User: How can a small helical protein hold a surface where oily aromatic side chains lie beside positive charges and a polar loop? Grease alone leaves the charges unanswered, and charge alone wastes the aromatics. The target is a restriction system protein, the Mrr-like N-terminal domain-containing protein from Bacilli, and the binder has 74 residues.
Target sequence: MAIPGFQDFMYPFLQILGDGKEHRLQDLYKELANHFQLTDDEIEETLPSGKQTVLVNRIGWTRTYLNKAGLIKVVR
Starting binder sequence: QSAMQQAFNFMKENEDFMELLNDGSPDSYSPAALEKLKEQARQFKELMKASPEFREMFEDYEGKFEDLVKKLEQ

Predicted starting complex, target first:
């Protein structure tokens, strides 16, 4: 399975936050990876620079978009 | 088309550019990949110029984008 695009993370991201509790970003990475049953290879795949994984980068854009849309509140 | 819709569509269709924008390291890409990314950067620049609302959505990335364009032109 390929790593989902940022838009595919939106619904499960919102579902996880649906309990109204604060969620740590590191926990969200794990929960979203589990939601899509990503393999270790997919989780560890890096951008060409090696600075960040594709997974973390895409979830980051999902978070940015949802925050700008007013659908989530970013604390910190 | 609203700025939120424009941003969504651009991000969905140009995800490798969004990755490069955040990463900032074009030196790690092949020449063929960079040609595609340069075209996507031109499209992003056009949207930033044409829509103040689109620019505001990505205002925190204007500095990163300027730095990226300089690197791509080298």
């Amino acid at each position: 399975m390929a790593i989902p695009g940022f838009q595919d993370f939106m619904y499960p991201f919102l579902q996880i936050l649906g309990d109204g509790k604060e969620h740590r970003l590191q926990d969200l990475y794990k929960e979203l990876a589990n939601h899509f049953q990503l393999t270790d290879d997919e989780i560890e795949e890096t951008l060409p620079s090696g600075k960040q994984t594709v997974l973390v980068n895409r979830i980051g854009w999902t978070r940015t978009y949802l925050n700008k849309a007013g659908l989530i509140k970013v604390v910190r | 088309q609203s700025a939120m819709q424009q941003a969504f569509n651009f991000m969905k269709e140009n995800e490798d550019f969004m990755e490069l924008l955040n990463d900032g390291s074009p030196d790690s890409y092949s020449p063929a990949a960079l040609e595609k990314l340069k075209e996507q950067a031109r499209q992003f620049k056009e949207l930033m110029k044409a829509s103040p609302e689109f620019r505001e959505m990505f205002e925190d990335y204007e500095g990163k984008f300027e730095d990226l364009v300089k690197k791509l032109e080298q």
What does the starting interface look like?

Expert: First, a caution: the structures and every verdict on binding here are calculated, not measured at the bench. In the model, the target's Phe6, Met10, Trp61 and Tyr65 form the oily part, Arg58, Lys51 and Lys68 bring positive charge, and Leu47, Pro48 and Ser49 lie in a loop. The binder's helix 1 offers Met4, Phe8 and Met11 to the aromatics. Helix 2 offers Met18 and Leu21 to Trp61, and Glu15 and Glu19 to Arg58. Ser28 and Tyr29, in a binder loop, meet Pro48, while helix 4 brings Phe58 and Tyr61 to Trp61.

User: Trial 1 changes helix 1, helix 2 and the loop. Can I order Phe8 to Ile, Met18 to Asp and Tyr29 to Phe together without worrying about losing binding?

Expert: No, binding is predicted to drop sharply, so the starting design remains the best design so far. Phe8 lies against the target's Phe6, Gln7, Met10 and Tyr65, Met18 against Trp61, and Tyr29 against Pro48. The model finds no placement of the variant it trusts, so no new contacts can be read. A likely contributor is Asp18, which puts a charge where an oily side chain met Trp61, but the trial can't separate the three.

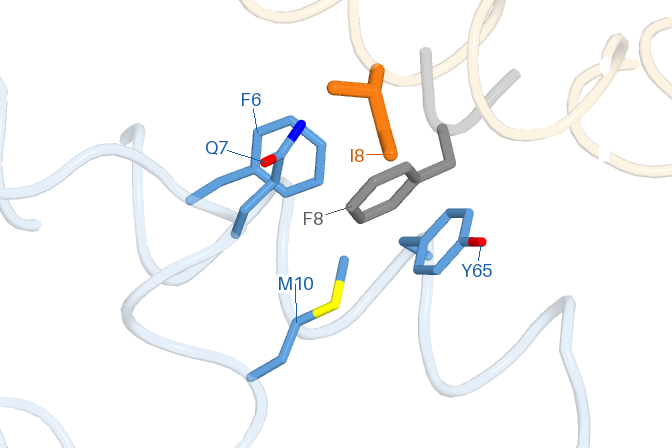
Close-up of Phe8 to Ile, with the old side chain in gray, the new one in orange and the target's Phe6, Gln7, Met10 and Tyr65 in blue. The close-ups each come from a single predicted structure, whose polar contacts are dashed; only those that persist from model to model count as bonds in the text.

User: In trial 2, what happens to binding if we go with Met11 to Gln in helix 1, Glu19 to Ile in helix 2 and Met57 to Asn in helix 4?

Expert: It gets much weaker, by prediction, and the substitutions are not carried forward. Met11 sits among the target's Phe6, Trp61 and Tyr65. Glu19 touches Leu47 and Asn57 and forms a salt bridge with Arg58, while Met57 only grazes Lys68. The variant has no reliable modelled placement. Plausibly, polar Gln11 suits the aromatics poorly and uncharged Ile19 leaves Arg58 unpaired.

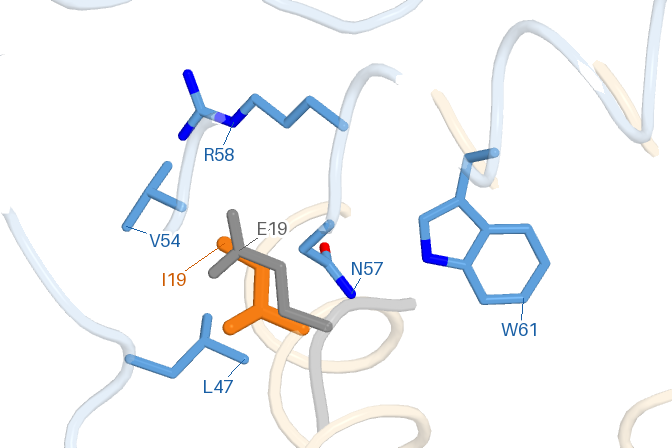
Close-up of Glu19 to Ile near the target's Leu47, Val54, Asn57, Arg58 and Trp61.

User: Characterise the effect of trial 3, Ser28 to Ile and Tyr29 to Glu in the loop with Glu56 to Lys in helix 4, on binding to the target.

Expert: Unfavourable: predicted binding suffers, and the best design so far stays. Ser28 touched the target's Pro48 and Ser49, and Tyr29 touched Pro48; neither replacement keeps a steady contact. Lys56 does gain a hydrogen bond to the backbone of Lys68, but the binder settles differently, and Met4 loses its backbone hydrogen bond to Tyr65. One possible reason is that charged Glu29 is a poor partner for Pro48.

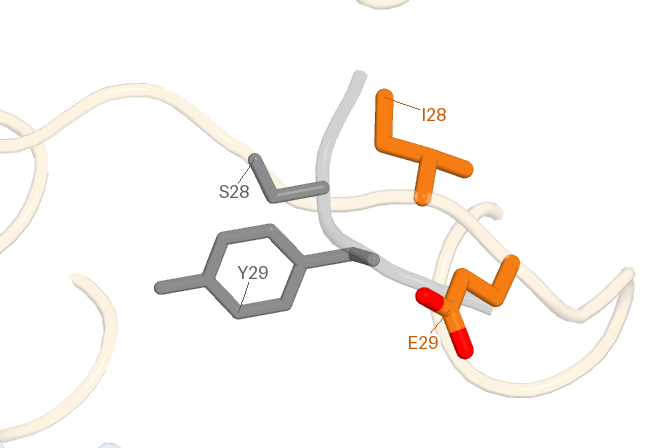
Close-up of Ser28 to Ile and Tyr29 to Glu, with the old binder laid onto the new pose and no target residue near enough to be drawn.

User: Trial 4 combines Phe8 to Leu in helix 1 with Glu56 to His and Phe58 to Arg in helix 4. Would you keep the variant or drop it?

Expert: Drop it; binding is predicted to suffer badly. Phe8 covers the target's Phe6, Gln7, Met10 and Tyr65, Phe58 rests on Trp61, and Glu56 is only marginally near Lys68. No dependable placement emerges for the variant. Swapping an oily ring for charged Arg58 beside Trp61 may contribute, as may losing the ring at position 8.

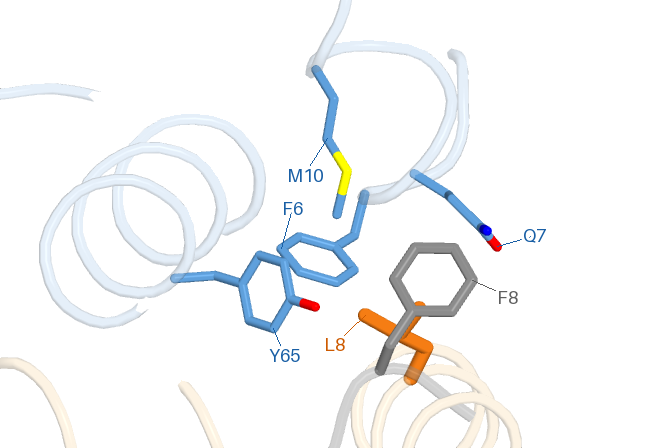
Close-up of Phe8 to Leu near the target's Phe6, Gln7, Met10 and Tyr65.

User: Can I order trial 5, Phe8 to Leu, Leu21 to Phe in helix 2 and Phe58 to Leu, without worrying about losing binding?

Expert: No, binding likely drops a great deal, and the best design so far is unchanged. Leu8 still meets the target's Phe6 and Gln7 but no longer Met10 or Tyr65. Leu58 stays against Trp61, whereas Phe21 scarcely reaches it. Met4 also loses its contacts with Tyr65, Lys68 and Ala69. The smaller, non-aromatic Leu8 may cover the oily patch less fully, though it shares the blame with two other changes.

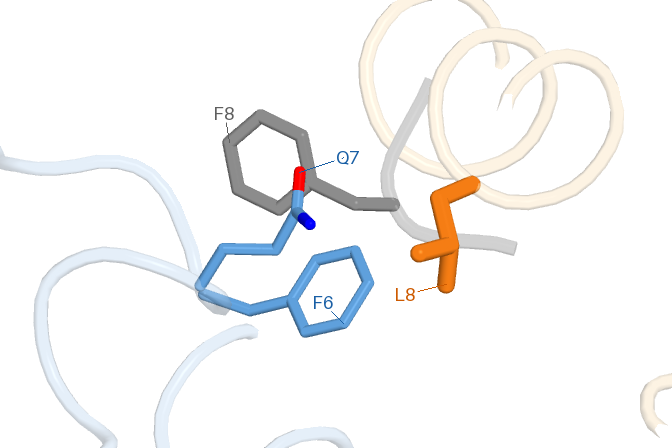
Close-up of Phe8 to Leu near the target's Phe6 and Gln7, with the old binder laid onto the new pose.

User: For trial 6, what happens to binding if we go with Met18 to Leu and Glu19 to Asp in helix 2, plus Ser28 to Asn in the loop?

Expert: It gets weaker, according to the predictions, so none of the three is kept. Yet Leu18 retains both the contact with the target's Trp61 and the backbone hydrogen bond to it. Asp19 keeps Leu47 and the salt bridge with Arg58, and Asn28 keeps Pro48 but not Ser49. Elsewhere, Ser25 loses its hydrogen bond to Lys51, while Asp23 gains one to the backbone of Ser49. These mixed changes don't clearly explain the decline.

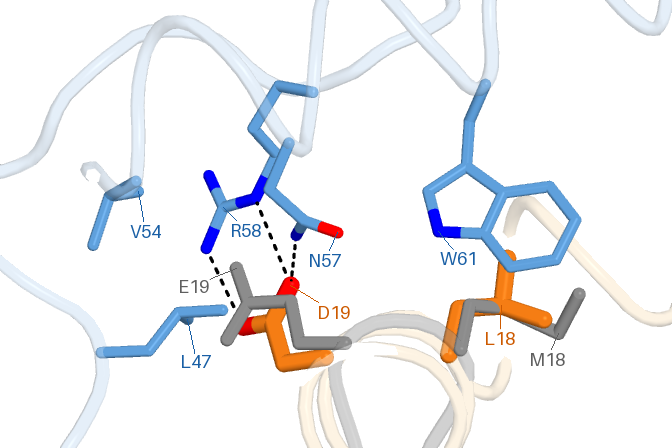
Close-up of Glu19 to Asp and Met18 to Leu near the target's Leu47, Val54, Asn57, Arg58 and Trp61.

User: Characterise the effect of trial 7 on binding: Glu15 to Pro near the start of helix 2, Asp23 to Glu at its far end, and Tyr61 to Phe in helix 4.

Expert: Neutral: predicted binding is about unaltered, and the best design so far stays as it was. Glu15 had a salt bridge with the target's Arg58 and a hydrogen bond to the backbone of Phe6; Pro15 has no steady contact. Glu23 keeps Leu47 and Ser49, and Phe61 keeps Trp61. Glu15's contacts may therefore be dispensable, perhaps because Glu19 also pairs with Arg58.

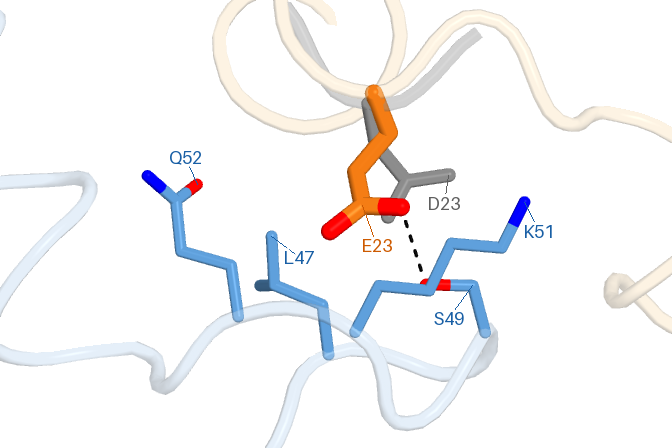
Close-up of Asp23 to Glu near the target's Leu47, Ser49, Lys51 and Gln52.

User: Trial 8 brings Phe8 to Tyr in helix 1, Asn22 to Ser in helix 2 and Tyr61 to Arg in helix 4. Would you keep it or drop it?

Expert: Keep it; binding is predicted to improve, and all three substitutions carry forward. Tyr8 holds the same four neighbours as Phe8: the target's Phe6, Gln7, Met10 and Tyr65. Ser22 trades a hydrogen bond to Gln52 for ones to Asn57 and Trp61. Arg61 stays against Trp61 and adds a hydrogen bond to Thr64. The extra polar contacts may help, but the gain belongs to the set.

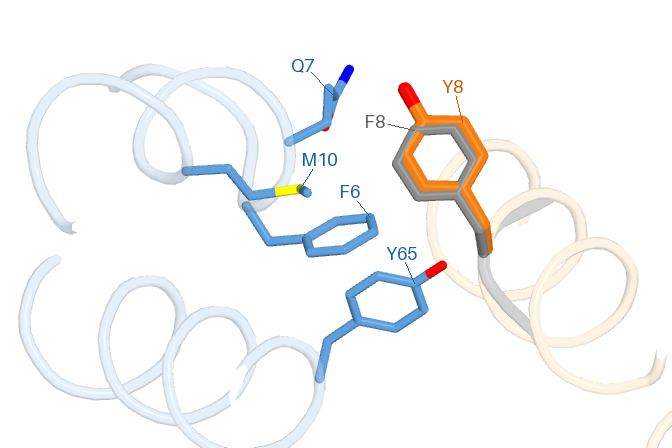
Close-up of Phe8 to Tyr near the target's Phe6, Gln7, Met10 and Tyr65.

User: Building on that, can I order trial 9, Glu15 to Ala, Asp23 to Phe and Arg61 to Gln, without worrying about losing binding?

Expert: Yes, binding should improve again, and this becomes the best design so far. Ala15 gives up the salt bridge with the target's Arg58, as Pro15 did. Phe23 keeps its backbone hydrogen bond to Ser49 and now lies on Gln52, though it leaves Leu47. Gln61 still covers Trp61 without the bond to Thr64, and Ser22 now touches Trp61 too. The contact list shows losses as well as gains, so it doesn't fully account for the improvement.

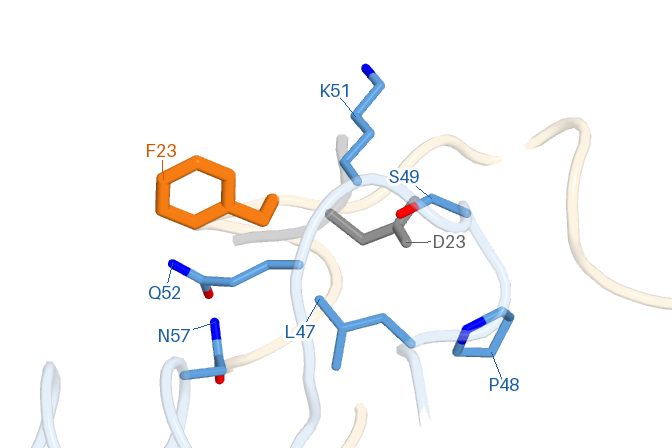
Close-up of Asp23 to Phe near the target's Leu47, Pro48, Ser49, Lys51, Gln52 and Asn57.

User: In trial 10, what happens to binding if we go with Met4 to Leu and Met11 to Phe in helix 1, and Gly24 to Thr in the loop after helix 2?

Expert: It becomes far weaker in the predictions, and the best design so far stands. Met4 touches the target's Tyr65 and Ala69, Met11 sits among Phe6, Trp61 and Tyr65, and Gly24 just skims Ser49 and Lys51. The variant yields no placement worth trusting. A rigid ring at 11 may fit less easily than flexible Met, but that is only a guess among three changes.

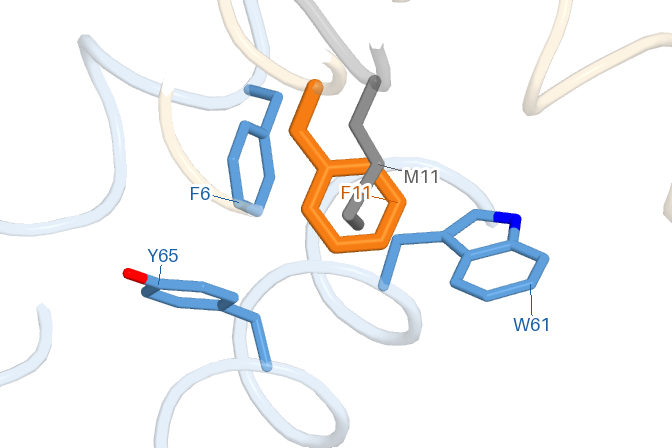
Close-up of Met11 to Phe near the target's Phe6, Trp61 and Tyr65.

User: Characterise the effect of trial 11, Met11 to Tyr and Lys12 to Met in helix 1 with Phe23 to Asn in helix 2, on binding.

Expert: Unfavourable: binding is expected to suffer severely, so nothing is carried forward. The contacts at risk are Met11 with the target's Phe6, Trp61 and Tyr65, Lys12 with Gln7, and Phe23 with Ser49 and Gln52. With the modelled placement uncertain, their fate is unknown. Tyr11 is again a bulky ring in place of a flexible chain, which may be part of the problem.

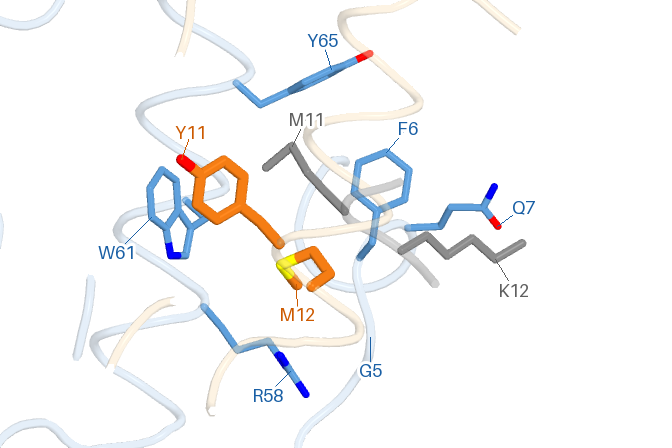
Close-up of Met11 to Tyr and Lys12 to Met near the target's Gly5, Phe6, Gln7, Arg58, Trp61 and Tyr65.

User: Trial 12 puts Met11 to Phe with Lys12 to His and Gly24 to Ala. Would you keep the variant or drop it?

Expert: Drop it; a large loss of binding is predicted. Met11's three aromatic neighbours on the target, and Lys12's contact with Gln7, are the main contacts in play, since Gly24 does little. Again the model can't place the binder with confidence. Phe11 now fails in two different combinations, which makes a poor fit there more plausible without proving it.

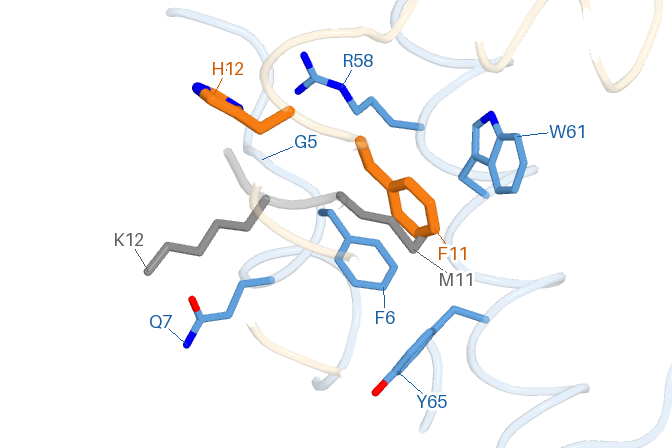
Close-up of Met11 to Phe and Lys12 to His near the target's Gly5, Phe6, Gln7, Arg58, Trp61 and Tyr65.

User: Can I order trial 13, Tyr8 to Leu in helix 1, Glu19 to Asp in helix 2 and Ser25 to Glu in the loop, without worrying about losing binding?

Expert: No, binding likely falls steeply, and the best design so far is retained. Leu8 keeps the target's Met10 and Tyr65 but loses Phe6 and Gln7. Asp19 keeps Leu47 and the salt bridge with Arg58, and Glu25 even gains a salt bridge with Lys51. Meanwhile Phe23 loses its backbone hydrogen bond to Ser49. The lost ring at 8 is a reasonable suspect, and the new charge pair evidently doesn't compensate.

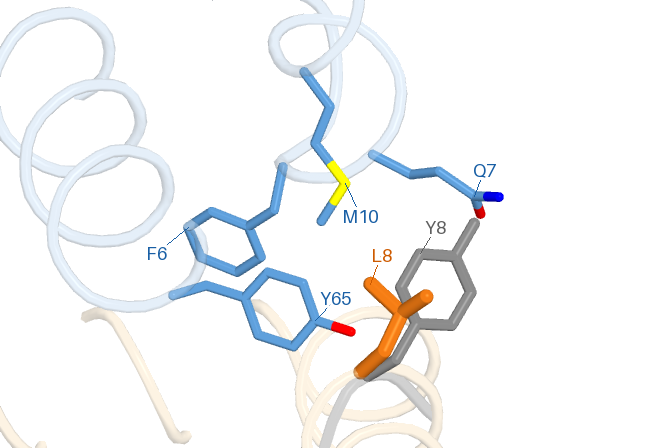
Close-up of Tyr8 to Leu near the target's Phe6, Gln7, Met10 and Tyr65.

User: For trial 14, what happens to binding if we go with Glu19 to Pro in helix 2, and Glu56 to Phe and Phe58 to Pro in helix 4?

Expert: It gets much weaker, by prediction, and the variant is set aside. Glu19 contacts the target's Leu47 and pairs with Arg58, while Phe58 covers Trp61. The variant's placement is too uncertain to compare. Proline tends to disrupt helices, and here there are two within helices, so the binder's own shape may suffer along with those contacts.

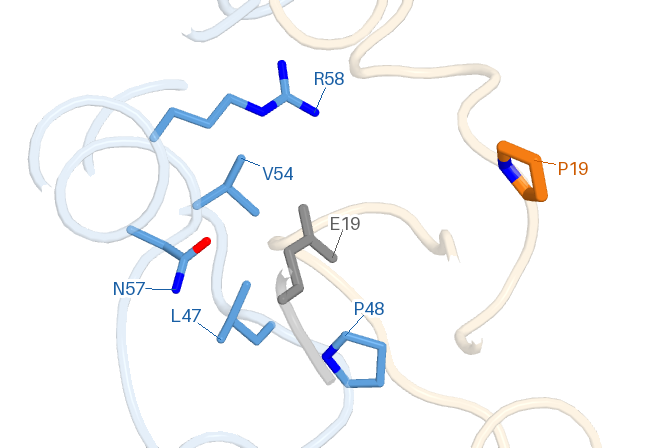
Close-up of Glu19 to Pro near the target's Leu47, Pro48, Val54, Asn57 and Arg58, with the variant laid onto the earlier design's pose.

User: Characterise the effect of trial 15, Met4 to Tyr, Glu19 to Ser and Gln61 to Val, on binding to the target.

Expert: Unfavourable: predicted binding suffers heavily, leaving the best design so far in place. Met4 touches the target's Tyr65 and Ala69, Glu19 pairs with Arg58, and Gln61 lies on Trp61. None of these can be traced in the variant, whose placement is unreliable. Ser19 is polar but carries no charge, so it can't replace the salt bridge, one likely cost among three.

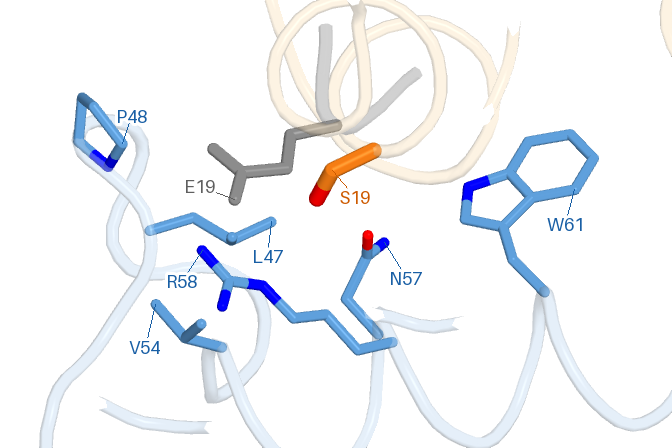
Close-up of Glu19 to Ser near the target's Leu47, Pro48, Val54, Asn57, Arg58 and Trp61, with the variant laid onto the earlier design's pose.

User: Trial 16 has Ala7 to Phe in helix 1, Glu19 to Trp in helix 2 and Glu56 to Gln in helix 4. Would you keep it or drop it?

Expert: Drop it; binding is predicted to be far poorer. Ala7 and Glu56 lie only at the fringe of contact, near the target's Tyr65 and Lys68, so Glu19, with Leu47 and Arg58, has the most to lose. The model offers no trustworthy placement. Trp19 is large and uncharged, so it can't answer Arg58's charge, though bulky Phe7 may also matter.

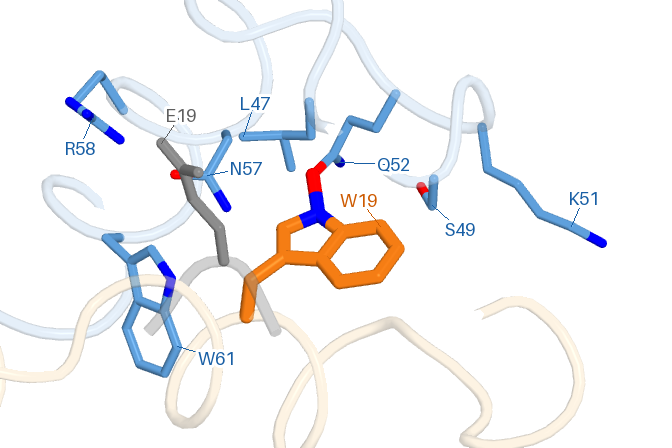
Close-up of Glu19 to Trp near the target's Leu47, Ser49, Lys51, Gln52, Asn57, Arg58 and Trp61.

User: Can I order trial 17, Glu19 to Tyr with Met57 to Glu and Gln61 to Met in helix 4, without worrying about losing binding?

Expert: No, a large drop in binding is predicted, and the best design so far holds. Beforehand, Glu19 pairs with the target's Arg58, Met57 rests on Tyr65 and Gln61 on Trp61. The variant has no placement firm enough to read. Tyr19 lacks the negative charge, and Glu57 brings charge to an oily contact; either could hurt.

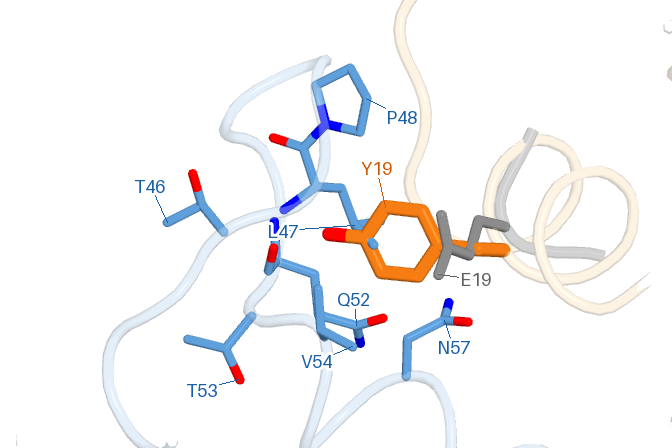
Close-up of Glu19 to Tyr near the target's Thr46, Leu47, Pro48, Gln52, Thr53, Val54 and Asn57, with the variant laid onto the earlier design's pose.

User: In trial 18, what happens to binding if we go with Glu19 to Phe and Phe23 to Trp in helix 2, and Glu59 to Arg in helix 4?

Expert: It weakens greatly in the predictions, so the substitutions are not adopted. Phe19 moves onto the target's Lys51 and Gln52, losing Leu47 and the salt bridge with Arg58. Trp23 gains Gly60 and Trp61, but Arg59 loses Glu59's salt bridge with Lys68. The binder sits differently, and Met4 no longer reaches Tyr65 or Ala69. Two lost charge pairs are a likely part of the cost.

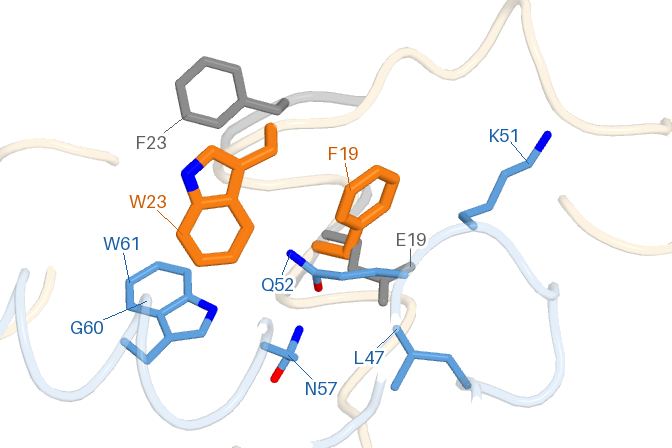
Close-up of Glu19 to Phe and Phe23 to Trp near the target's Leu47, Lys51, Gln52, Asn57, Gly60 and Trp61, with the old binder laid onto the new pose.

User: Characterise the effect of trial 19 on binding: Tyr8 to Trp in helix 1, Ser22 to Glu in helix 2 and Tyr29 to Met in the loop.

Expert: Unfavourable: binding is predicted to suffer greatly, and the best design so far is kept. Tyr8 covers the target's Phe6, Gln7, Met10 and Tyr65, Ser22 bonds with Asn57 and Trp61, and Tyr29 touches Pro48. No credible placement remains to show what survives. Trp8 is aromatic but larger, and Glu22 adds charge beside Trp61, so size and charge are both suspects.

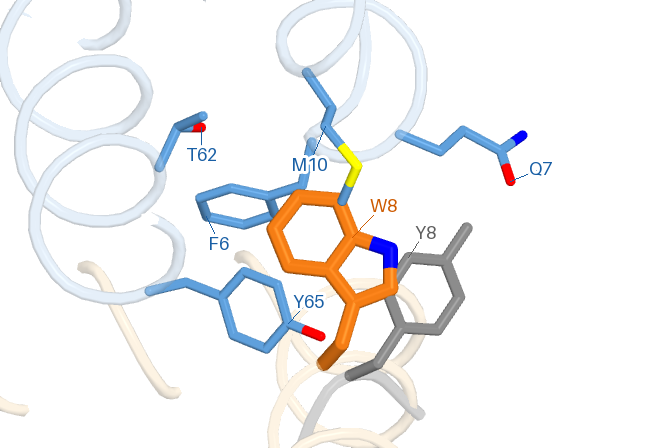
Close-up of Tyr8 to Trp near the target's Phe6, Gln7, Met10, Thr62 and Tyr65.

User: So which design finishes as the overall best, and what does this target want from a binder?

Expert: The overall best is the design from trial 9, predicted to bind far better than the start. It differs by Phe8 to Tyr, Glu15 to Ala, Asn22 to Ser, Asp23 to Phe and Tyr61 to Gln.
Final binder sequence: QSAMQQAYNFMKENADFMELLSFGSPDSYSPAALEKLKEQARQFKELMKASPEFREMFEDQEGKFEDLVKKLEQ

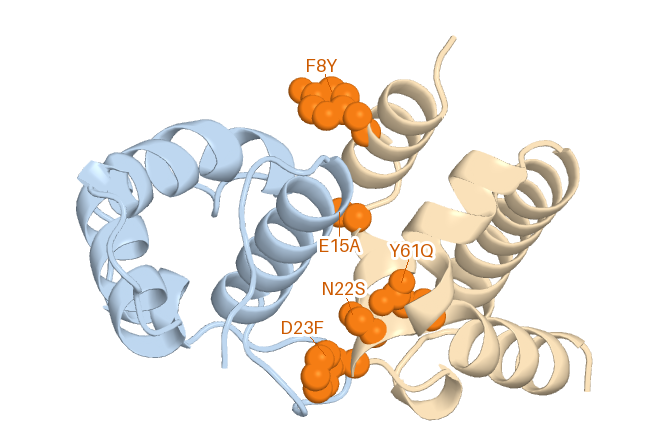
The whole final complex, with the target in pale blue, the binder in pale orange and the side chains that differ from the start as orange spheres.

Expert: The predictions favor an aromatic ring of moderate size at position 8, Phe or Tyr, over the target's Phe6, Gln7, Met10 and Tyr65; every trial with Ile, Leu or Trp there does much worse. They favor Met at 11, since Gln, Phe and Tyr all appear in large losses, and Met at 4 and 18 is likewise the safest choice. At 19, keep Glu to pair with the target's Arg58. Asp preserves that pair yet appears only in losing sets, and uncharged replacements fare far worse. Glu59 facing Lys68 also looks worth keeping.

Against Trp61, Leu21 and Phe58 supply oily contact, and small, polar Ser22 suits its spot. Position 61 is more forgiving: Tyr, Phe, Arg and Gln all keep contact with Trp61. Position 15 seems free of any need for charge, and 23 accepts Phe. In the loop, Ser28 and Tyr29 are best left facing Pro48. Avoid proline deep in the helices, charge against the aromatics, and extra bulk at 8 or 11. Because every trial changes three residues at once, these are leanings drawn from patterns, not proof about any single substitution.